# Nanobody design review: a CCR4-Not target

The target is a CCR4-Not complex component Not N-terminal domain-containing protein from Bilateria.

Target sequence: MAASRKLQGEIDRCLKKVTEGVETFEDIWKKVHNATNSNQKEKYEADLKKEIKKLQRLRDQIKSWIASGEIKDKSTLLDNRKLIETVSDNNSLFITLAF

Starting nanobody, numbered sequentially along the chain: AVQLQASGGGFVQPGGSLRLSCAASGFTDDLEIMGWFRQAPGKEREFVSYIDLDDDDTYYEDSVKGRFTISRDNSKNTVYLQMNSLRAEDTATYYCAATDNFLFGANPSKYDYWGQGTQVTVSS

Co-folded model of the target and the binder:
């Protein structure tokens, strides 16, 4: 079953936000790594946690679309879910997306 | 907690203009989207427009595209809806809303915070 025009627009926005969110996560992670004092580091760590929360919301929506049956070609959704899960669930895997 | 205050409604003739304002106060740092919805008597609340507070991208219901413009004041947590070329069918109570979720900004059930409405009446 083909997605409606409005549904496809929401999917496109979500996938754009995944790409932007991963890039933002990588940028903030570098700032945490390069922070020169504890106040600066604390700020960047708080920013990083916010970014992870946003990515988790995107992953949850992608999981819902995969389960729904409204989307015929799920390969892109699955790829983006995997990207988020790698970033969100494992601190050592932060580096995978940053490098 | 976030409080939203909508203002700017009124009576106008067809073809006229109004500018609505929505000021957000309280713990606003986590807000991701602010939007406008409207409800005419006996009808369900419908999407009008929203703005993404991170990148300033704007989204509109088809019936208002080219006539309405959503914008914001970067310094004041205030969102505006400039309504031009108003028509009788634009008559409704207009509500502003906000959420910390950046998905489904056209869906009113996804908004956590709602202002009180401001009445817009377009009549000759």
């Amino acid at each position: 079953m083909a997605a409606s025009r409005k549904l496809q627009g929401e999917i496109d926005r979500c996938l754009k936000k995944v790409t932007e969110g991963v890039e933002t996560f990588e940028d903030i992670w570098k700032k945490v790594h390069n922070a020169t004092n504890s106040n600066q580091k604390e700020k960047y760590e708080a920013d990083l946690k916010k970014e992870i929360k946003k990515l988790q919301r995107l992953r949850d929506q992608i999981k819902s679309w995969i389960a729904s049956g409204e989307i015929k070609d799920k390969s892109t959704l699955l790829d983006n879910r995997k990207l988020i899960e790698t970033v969100s669930d494992n601190n050592s895997l932060f580096i995978t997306l940053a490098f | 907690a976030v409080q939203l205050q909508a203002s700017g409604g009124g009576f106008v003739q067809p073809g006229g203009s109004l500018r609505l304002s929505c000021a957000a106060s309280g713990f606003t740092d986590d807000l991701e989207i602010m939007g406008w919805f409207r409800q005419a008597p006996g009808k369900e609340r419908e999407f009008v427009s929203y703005i993404d507070l991170d990148d300033d991208d704007t989204y509109y219901e088809d019936s208002v595209k080219g006539r309405f413009t959503i914008s914001r004041d970067n310094s004041k947590n205030t969102v505006y809806l400039q309504m031009n070329s108003l028509r009788a069918e634009d008559t409704a109570t207009y509500y502003c809303a906000a959420t910390d979720n950046f998905l489904f900004g056209a869906n009113p059930s996804k908004y956590d915070y709602w202002g009180q409405g401001t009445q817009v009446t377009v009549s000759s």

All structures and binding outcomes here are computed predictions, not measurements.

## Y50D and L103I

In the starting binder, the first parent, Tyr50 of CDR2 only grazes target Glu10 and Arg13, while Leu103 of CDR3 rests against target Cys14, Leu58 and Gln61. With Y50D and L103I, predicted binding moves downward.

The variant has no reliable bound pose. Isoleucine branches closer to the backbone than leucine and may fit this helical surface less well, though Y50D could also be responsible.

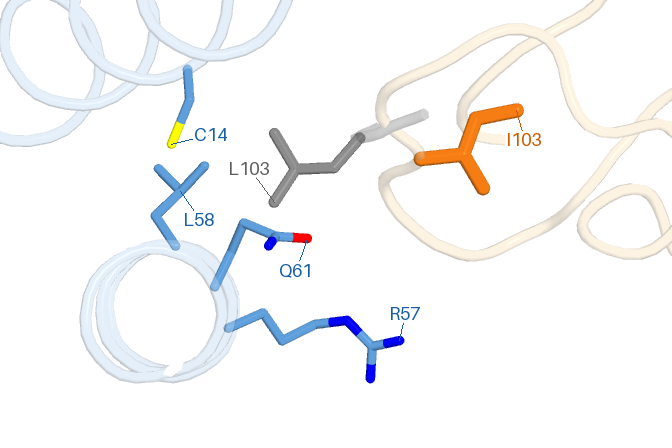
L103I beside target Cys14, Arg57, Leu58 and Gln61, with the old side chain gray, the new one orange and target residues blue. These views use one predicted model apiece and draw its polar contacts as dashes; the text goes by what most predictions agree on, which may be fewer bonds.

## D30Y and F104H

Binder Asp30 in CDR1 forms a salt bridge with target Lys50. Binder Phe104 in CDR3 lies against target Glu10, Gln61 and Trp65, with a backbone hydrogen bond to Glu10. D30Y and F104H loosen the modelled hold.

The new contacts cannot be assigned. Plausibly, tyrosine forfeits a charge pair, and the smaller, more polar histidine covers Trp65 less well.

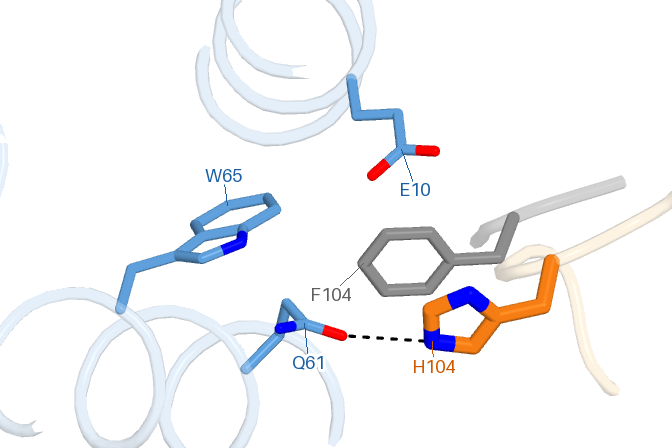
F104H with target Glu10, Gln61 and Trp65.

## E32T and F104N

Binder Glu32 in CDR1 leans on target Lys54 and pairs with its charge, while Phe104 meets the target's Trp65 patch. The E32T and F104N variant shows poorer predicted binding.

Its placement is uncertain. Threonine cannot form the salt bridge and asparagine has no aromatic face, so either mutation could explain the decline.

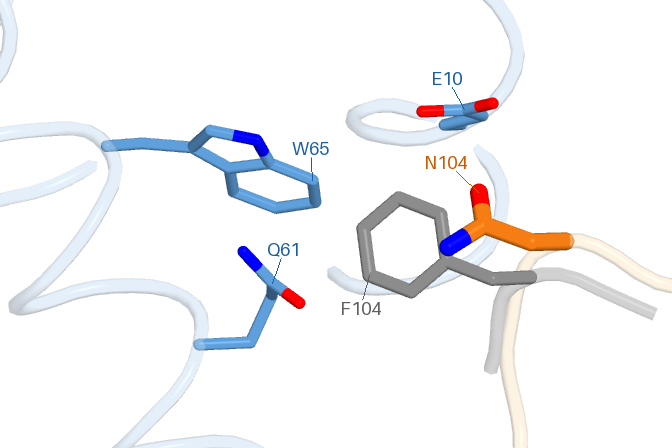
F104N near target Glu10, Gln61 and Trp65.

## L103F and D112A

Within the binder's CDR3, Leu103 contacts target Cys14, Leu58 and Gln61, whereas Asp112 has no lasting partner. L103F with D112A lowers predicted binding.

No dependable complex emerges. Since only Leu103 touches the target, the likelier cause is a rigid ring too bulky for the space leucine fills.

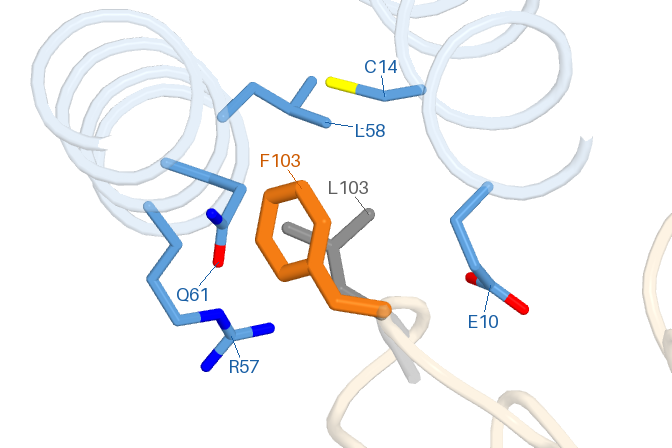
L103F among target Glu10, Cys14, Arg57, Leu58 and Gln61.

## D52W and F104W

Binder Asp52 in CDR2 makes salt bridges to target Arg13 and Lys17, and binder Phe104 sits against target Trp65. After D52W and F104W, the computed hold is far looser.

The pose is unresolved. Tryptophan at 52 puts neutral bulk where a small acid met positive charges, and at 104 it may crowd the site.

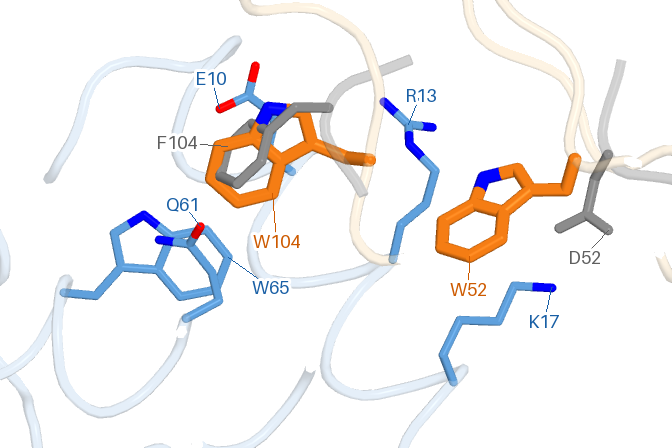
D52W and F104W with target Glu10, Arg13, Lys17, Gln61 and Trp65.

## F102D and F104Y

Binder Phe102 in CDR3 lies across target Lys17, Lys54 and Leu58, with a backbone hydrogen bond to Arg13. Nearby, Phe104 covers the target's Trp65 patch. The F102D and F104Y variant is predicted to bind more poorly.

It cannot be placed with confidence. Partly burying an aspartate or tyrosine's hydroxyl could be costly, because both must shed water.

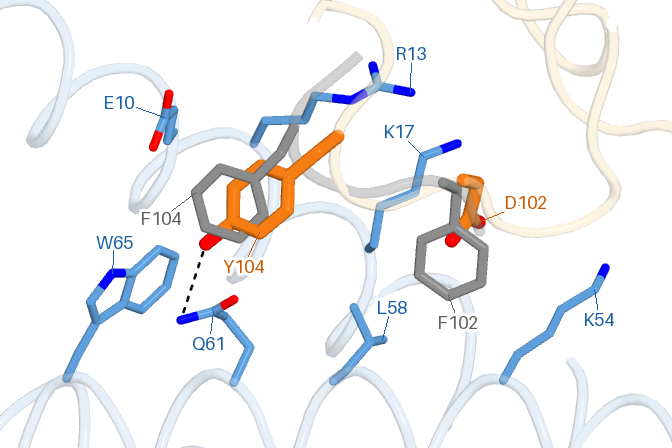
F102D and F104Y with target residues including Lys17, Lys54, Leu58 and Trp65.

## Y59E and D100T

Binder Tyr59 in CDR2 rests on target Arg13 and hydrogen-bonds to it. Binder Asp100 in CDR3 holds target Arg57 through a salt bridge and a backbone hydrogen bond. Y59E and D100T leave predicted binding about level, and the parent stays.

Glu59 finds no stable partner, while Thr100 keeps the backbone bond. Binder Asp57 gains a salt bridge to Arg13 and Leu103 also reaches that arginine, but Asp30 loses target Lys50. The gains may offset the losses.

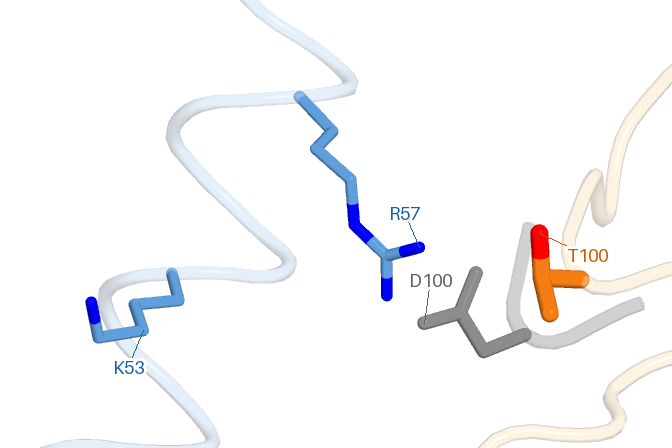
D100T beside target Lys53 and Arg57.

## S109E and K110Q

Neither Ser109 nor Lys110, both in the binder's CDR3, consistently touches the target. With S109E and K110Q, the modelled hold is neither appreciably tighter nor looser, and the pair is not kept.

The new residues also stay clear of the target, suggesting that extra negative charge does little without a partner.

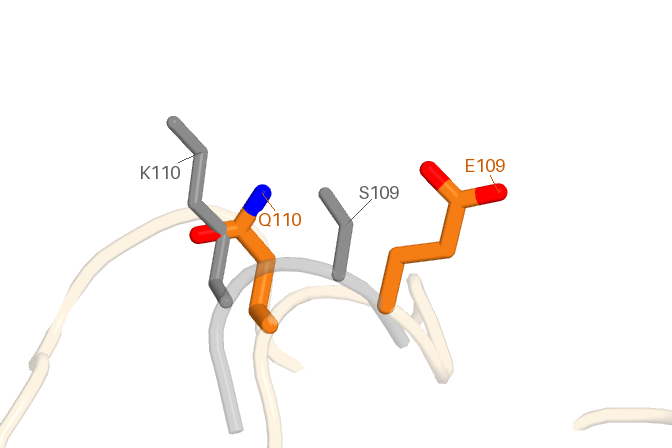
S109E and K110Q, with no target residue near enough to draw.

## F102S and F104S

Binder Phe102 covers target Lys17, Lys54 and Leu58, and Phe104 covers target Glu10, Gln61 and Trp65. The F102S and F104S variant shows weaker predicted binding.

No trustworthy pose results. Small polar serines at both positions probably strip too much nonpolar surface from the loop, and may make it more flexible.

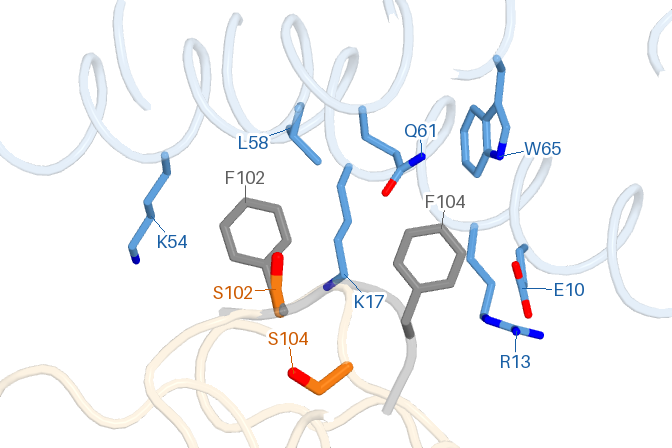
F102S and F104S with target residues including Lys17, Lys54, Gln61 and Trp65.

## N101D and F102P

Binder Asn101 in CDR3 just brushes target Arg57, next to Phe102 and its contacts with target Lys17, Lys54 and Leu58. N101D and F102P move predicted binding upward, and this design becomes the parent.

Asp101 still only brushes Arg57. Pro102 keeps the backbone hydrogen bond to target Arg13 but lacks the aromatic ring's packing, so contacts do not explain the gain. Proline may stiffen the loop in a useful shape, and aspartate may suit the positive surroundings.

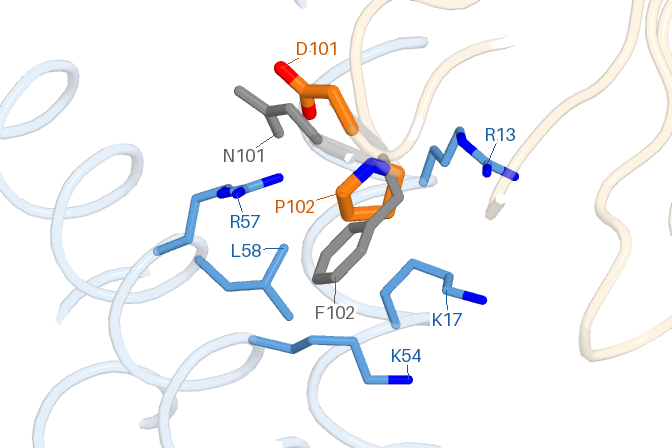
N101D and F102P with target Arg13, Lys17, Lys54, Arg57 and Leu58.

## D54E and F104N

In the new parent, Asp54 of CDR2 pairs with target Lys17 while lying near the like charge of target Glu20. Binder Phe104 retains its Trp65 patch. D54E and F104N give a looser predicted hold.

The longer Glu54 keeps both neighbours and adds a salt bridge to target Lys54, and binder Asp55 gains one to target Lys16. However, Asn104 only skims target Gln61, and Tyr59 loses its hydrogen bond to target Arg13. The added charge pairs apparently cannot replace the aromatic packing.

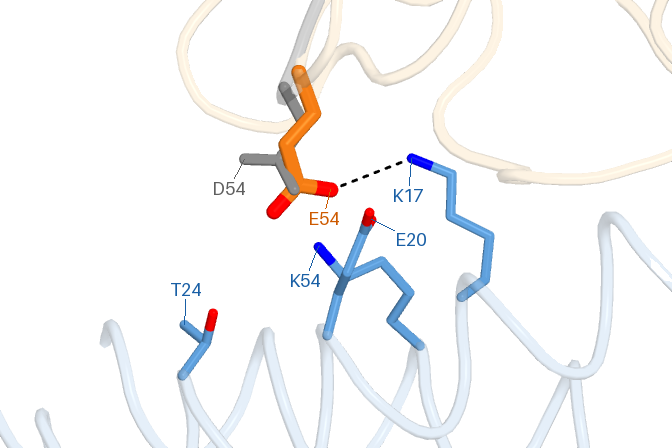
D54E with target Lys17, Glu20, Thr24 and Lys54.

## D55Q and F104H

Binder Asp55 in CDR2 bridges to target Lys17 but presses against the similarly charged Glu20. Binder Phe104 contacts target Glu10, Gln61 and Trp65. The D55Q and F104H variant shows far poorer predicted binding.

Its contacts are uncertain. Glutamine should ease the repulsion but gives up the salt bridge, which may compound weaker packing by histidine.

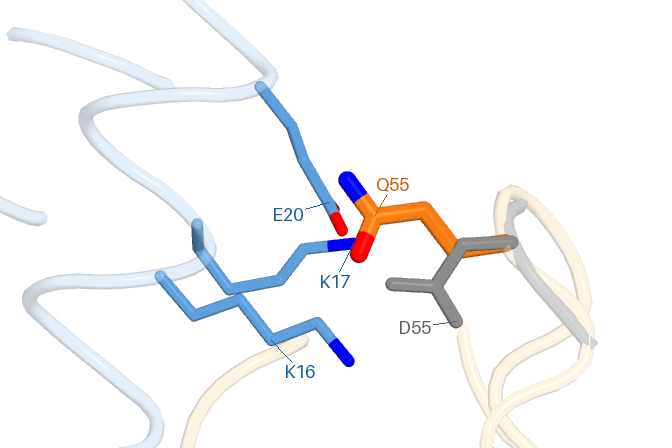
D55Q overlaid on the parent's pose, with target Lys16, Lys17 and Glu20.

## D54S and D101N

Binder Asp54 pairs with target Lys17, and Asp101 lightly touches target Arg57. With D54S and the reversion D101N, predicted binding falls.

Ser54 holds Lys17 by a hydrogen bond instead, Asn101 remains marginal, and binder Asp55 moves its salt bridge from target Lys17 to Lys16. Removing two acids likely weakens attraction to this basic surface, although their shares cannot be separated.

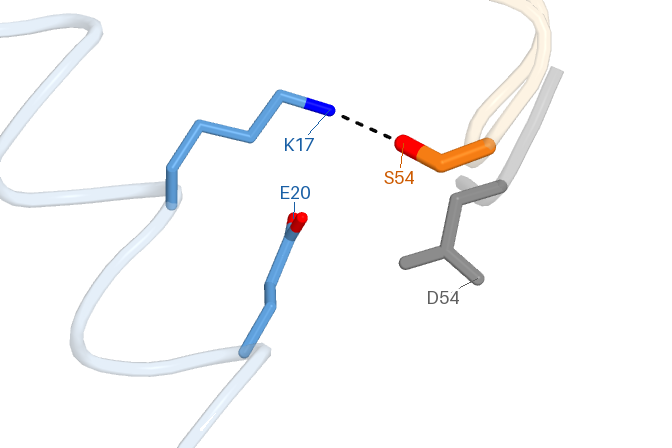
D54S beside target Lys17 and Glu20.

## D52F and D55H

Binder Asp52 pairs with target Arg13 and Lys17, and Asp55 also pairs with Lys17, beside target Glu20. D52F and D55H make the computed hold much looser.

No convincing bound arrangement appears. Replacing both acids with rings probably removes charge pairing and crowds CDR2 against the helix.

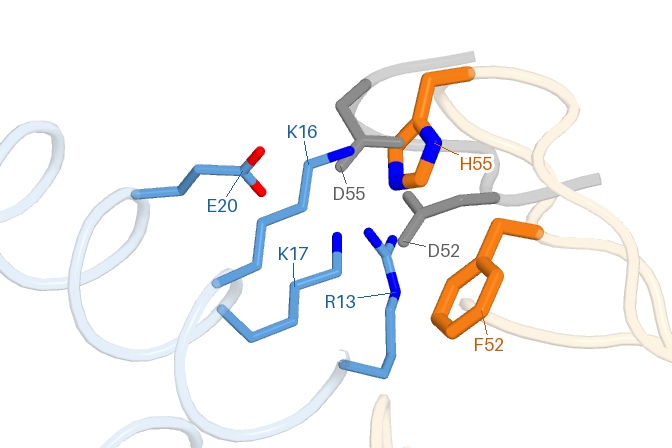
D52F and D55H with target Arg13, Lys16, Lys17 and Glu20.

## D55R and D112A

Binder Asp55 sits by the attractive Lys17 and repulsive Glu20 of the target, while Asp112 makes no persistent contact. The D55R and D112A variant shows better predicted binding and becomes the parent.

Arg55 lies along Glu20 and reaches target Glu23 for a salt bridge, while Ala112 stays out of contact. Binder Pro102 now rests on Lys17, although Asp52 comes near Glu20's like charge. Matching arginine to an acidic patch is the likeliest benefit, but D55R is not tested alone.

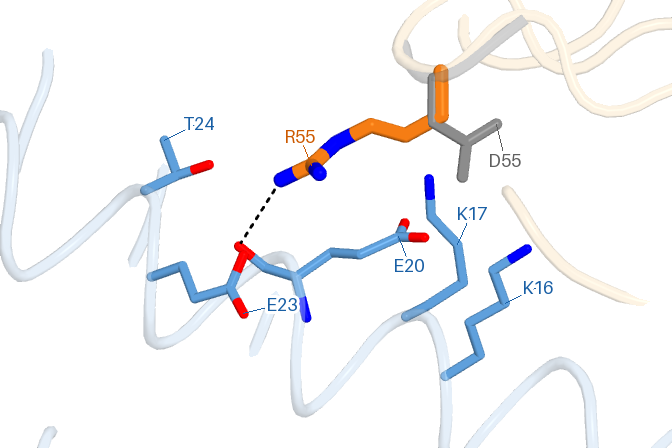
D55R with target Lys16, Lys17, Glu20, Glu23 and Thr24.

## E32I and D52Y

Binder Glu32 pairs with target Lys54. Binder Asp52 lies against target Arg13 and bridges to both it and Lys17. E32I and D52Y send predicted binding sharply downward.

The variant lacks a credible pose. Both mutations put bulky neutral groups opposite positive charges, so lost salt bridges and crowding are plausible causes.

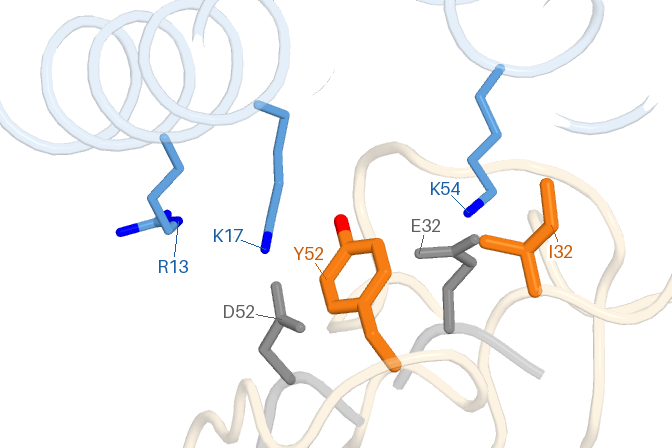
E32I and D52Y with target Arg13, Lys17 and Lys54.

## D100N and A106D

In the binder's CDR3, Asp100 has a salt bridge and a backbone hydrogen bond to target Arg57, and Ala106 has no regular partner. D100N and A106D tighten the modelled hold, making this design the parent.

Asn100 lets go of Arg57, which pairs with binder Asp101 in this design. Asp106 bridges to target Arg13, while binder Asp52 leaves both Arg13 and Glu20. Binder Asp29 gains a backbone hydrogen bond to target Lys50, Asp54 a salt bridge to target Lys54, and Arg55 a hydrogen bond to target Thr24. The benefit may come from this broad redistribution of partners.

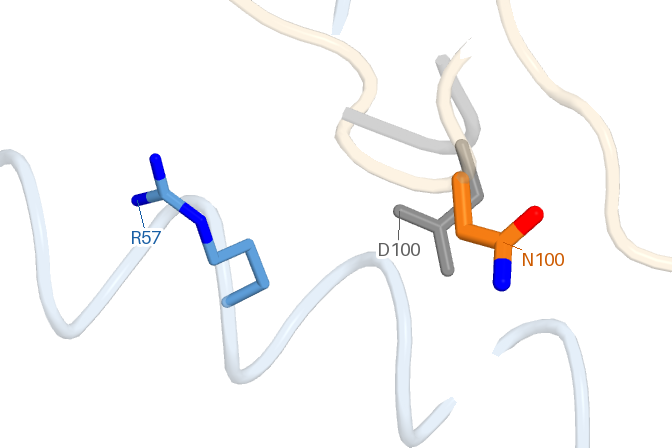
D100N beside target Arg57.

## R55D and F104A

Binder Arg55 engages target Glu20, Glu23 and Thr24, and Phe104 lies on target Glu10, Gln61 and Trp65. The R55D and F104A variant shows far poorer predicted binding, so the parent stands.

Asp55 faces Glu20's like charge, and Ala104 loses steady contact. Binder Asp101 loses target Arg57, and Pro102 exchanges packing on target Lys17 for a backbone hydrogen bond to Arg13. New salt bridges from binder Asp54 and Asp106 to target Lys17 and Lys6, respectively, seem unable to compensate.

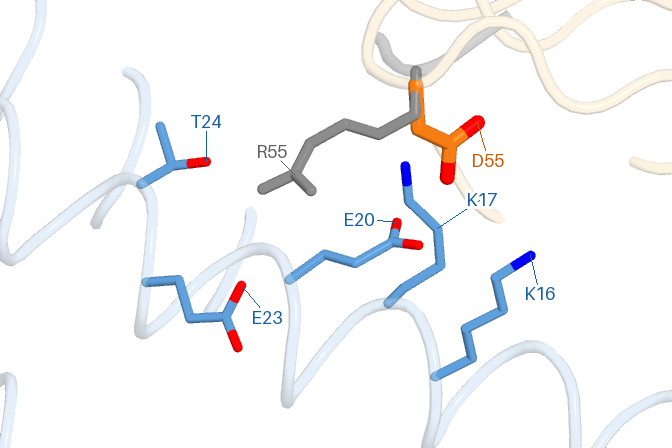
R55D with target Lys16, Lys17, Glu20, Glu23 and Thr24.

## D55R, D100N, N101D, F102P, A106D and D112A together

The best design carries these six mutations. It is predicted to bind far better than the start, with moderate confidence in the modelled interface.

Final sequence: AVQLQASGGGFVQPGGSLRLSCAASGFTDDLEIMGWFRQAPGKEREFVSYIDLDRDDTYYEDSVKGRFTISRDNSKNTVYLQMNSLRAEDTATYYCAATNDPLFGDNPSKYAYWGQGTQVTVSS

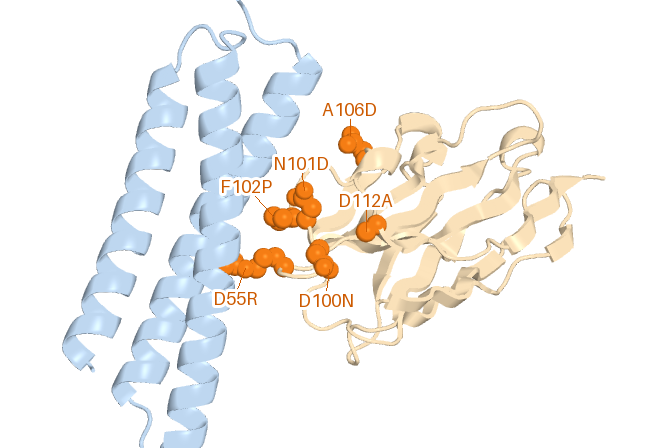
The whole final complex, with the target pale blue, the binder pale orange and side chains that differ from the start as orange spheres.

The predictions favor a nonpolar CDR3 core, with Leu103 against target Cys14, Leu58 and Gln61, and Phe104 against target Glu10, Gln61 and Trp65. Proline suits binder position 102, where it ends up touching target Lys17, Lys54 and Arg57.

Around that core, they favor acids placed opposite basic residues. Binder Asp30 meets target Lys50, Glu32 and Asp54 meet target Lys54, Asp52 meets target Lys17, and Asp57 meets target Lys16. Binder Asp101 pairs with target Arg57, and Asp106 with target Arg13, which binder Tyr50 and Tyr59 also contact. Position 55 is the exception, where a long, positive arginine suits target Glu20, Glu23 and Thr24.

Mutations come in pairs throughout, so single-position preferences remain inferences. Still, every design that replaces Leu103 or Phe104 fares worse, even with a similar side chain, and every design with an aromatic residue at 52 fares far worse. The predictions favor avoiding those substitutions and adding charge where an opposite charge on the target is within reach.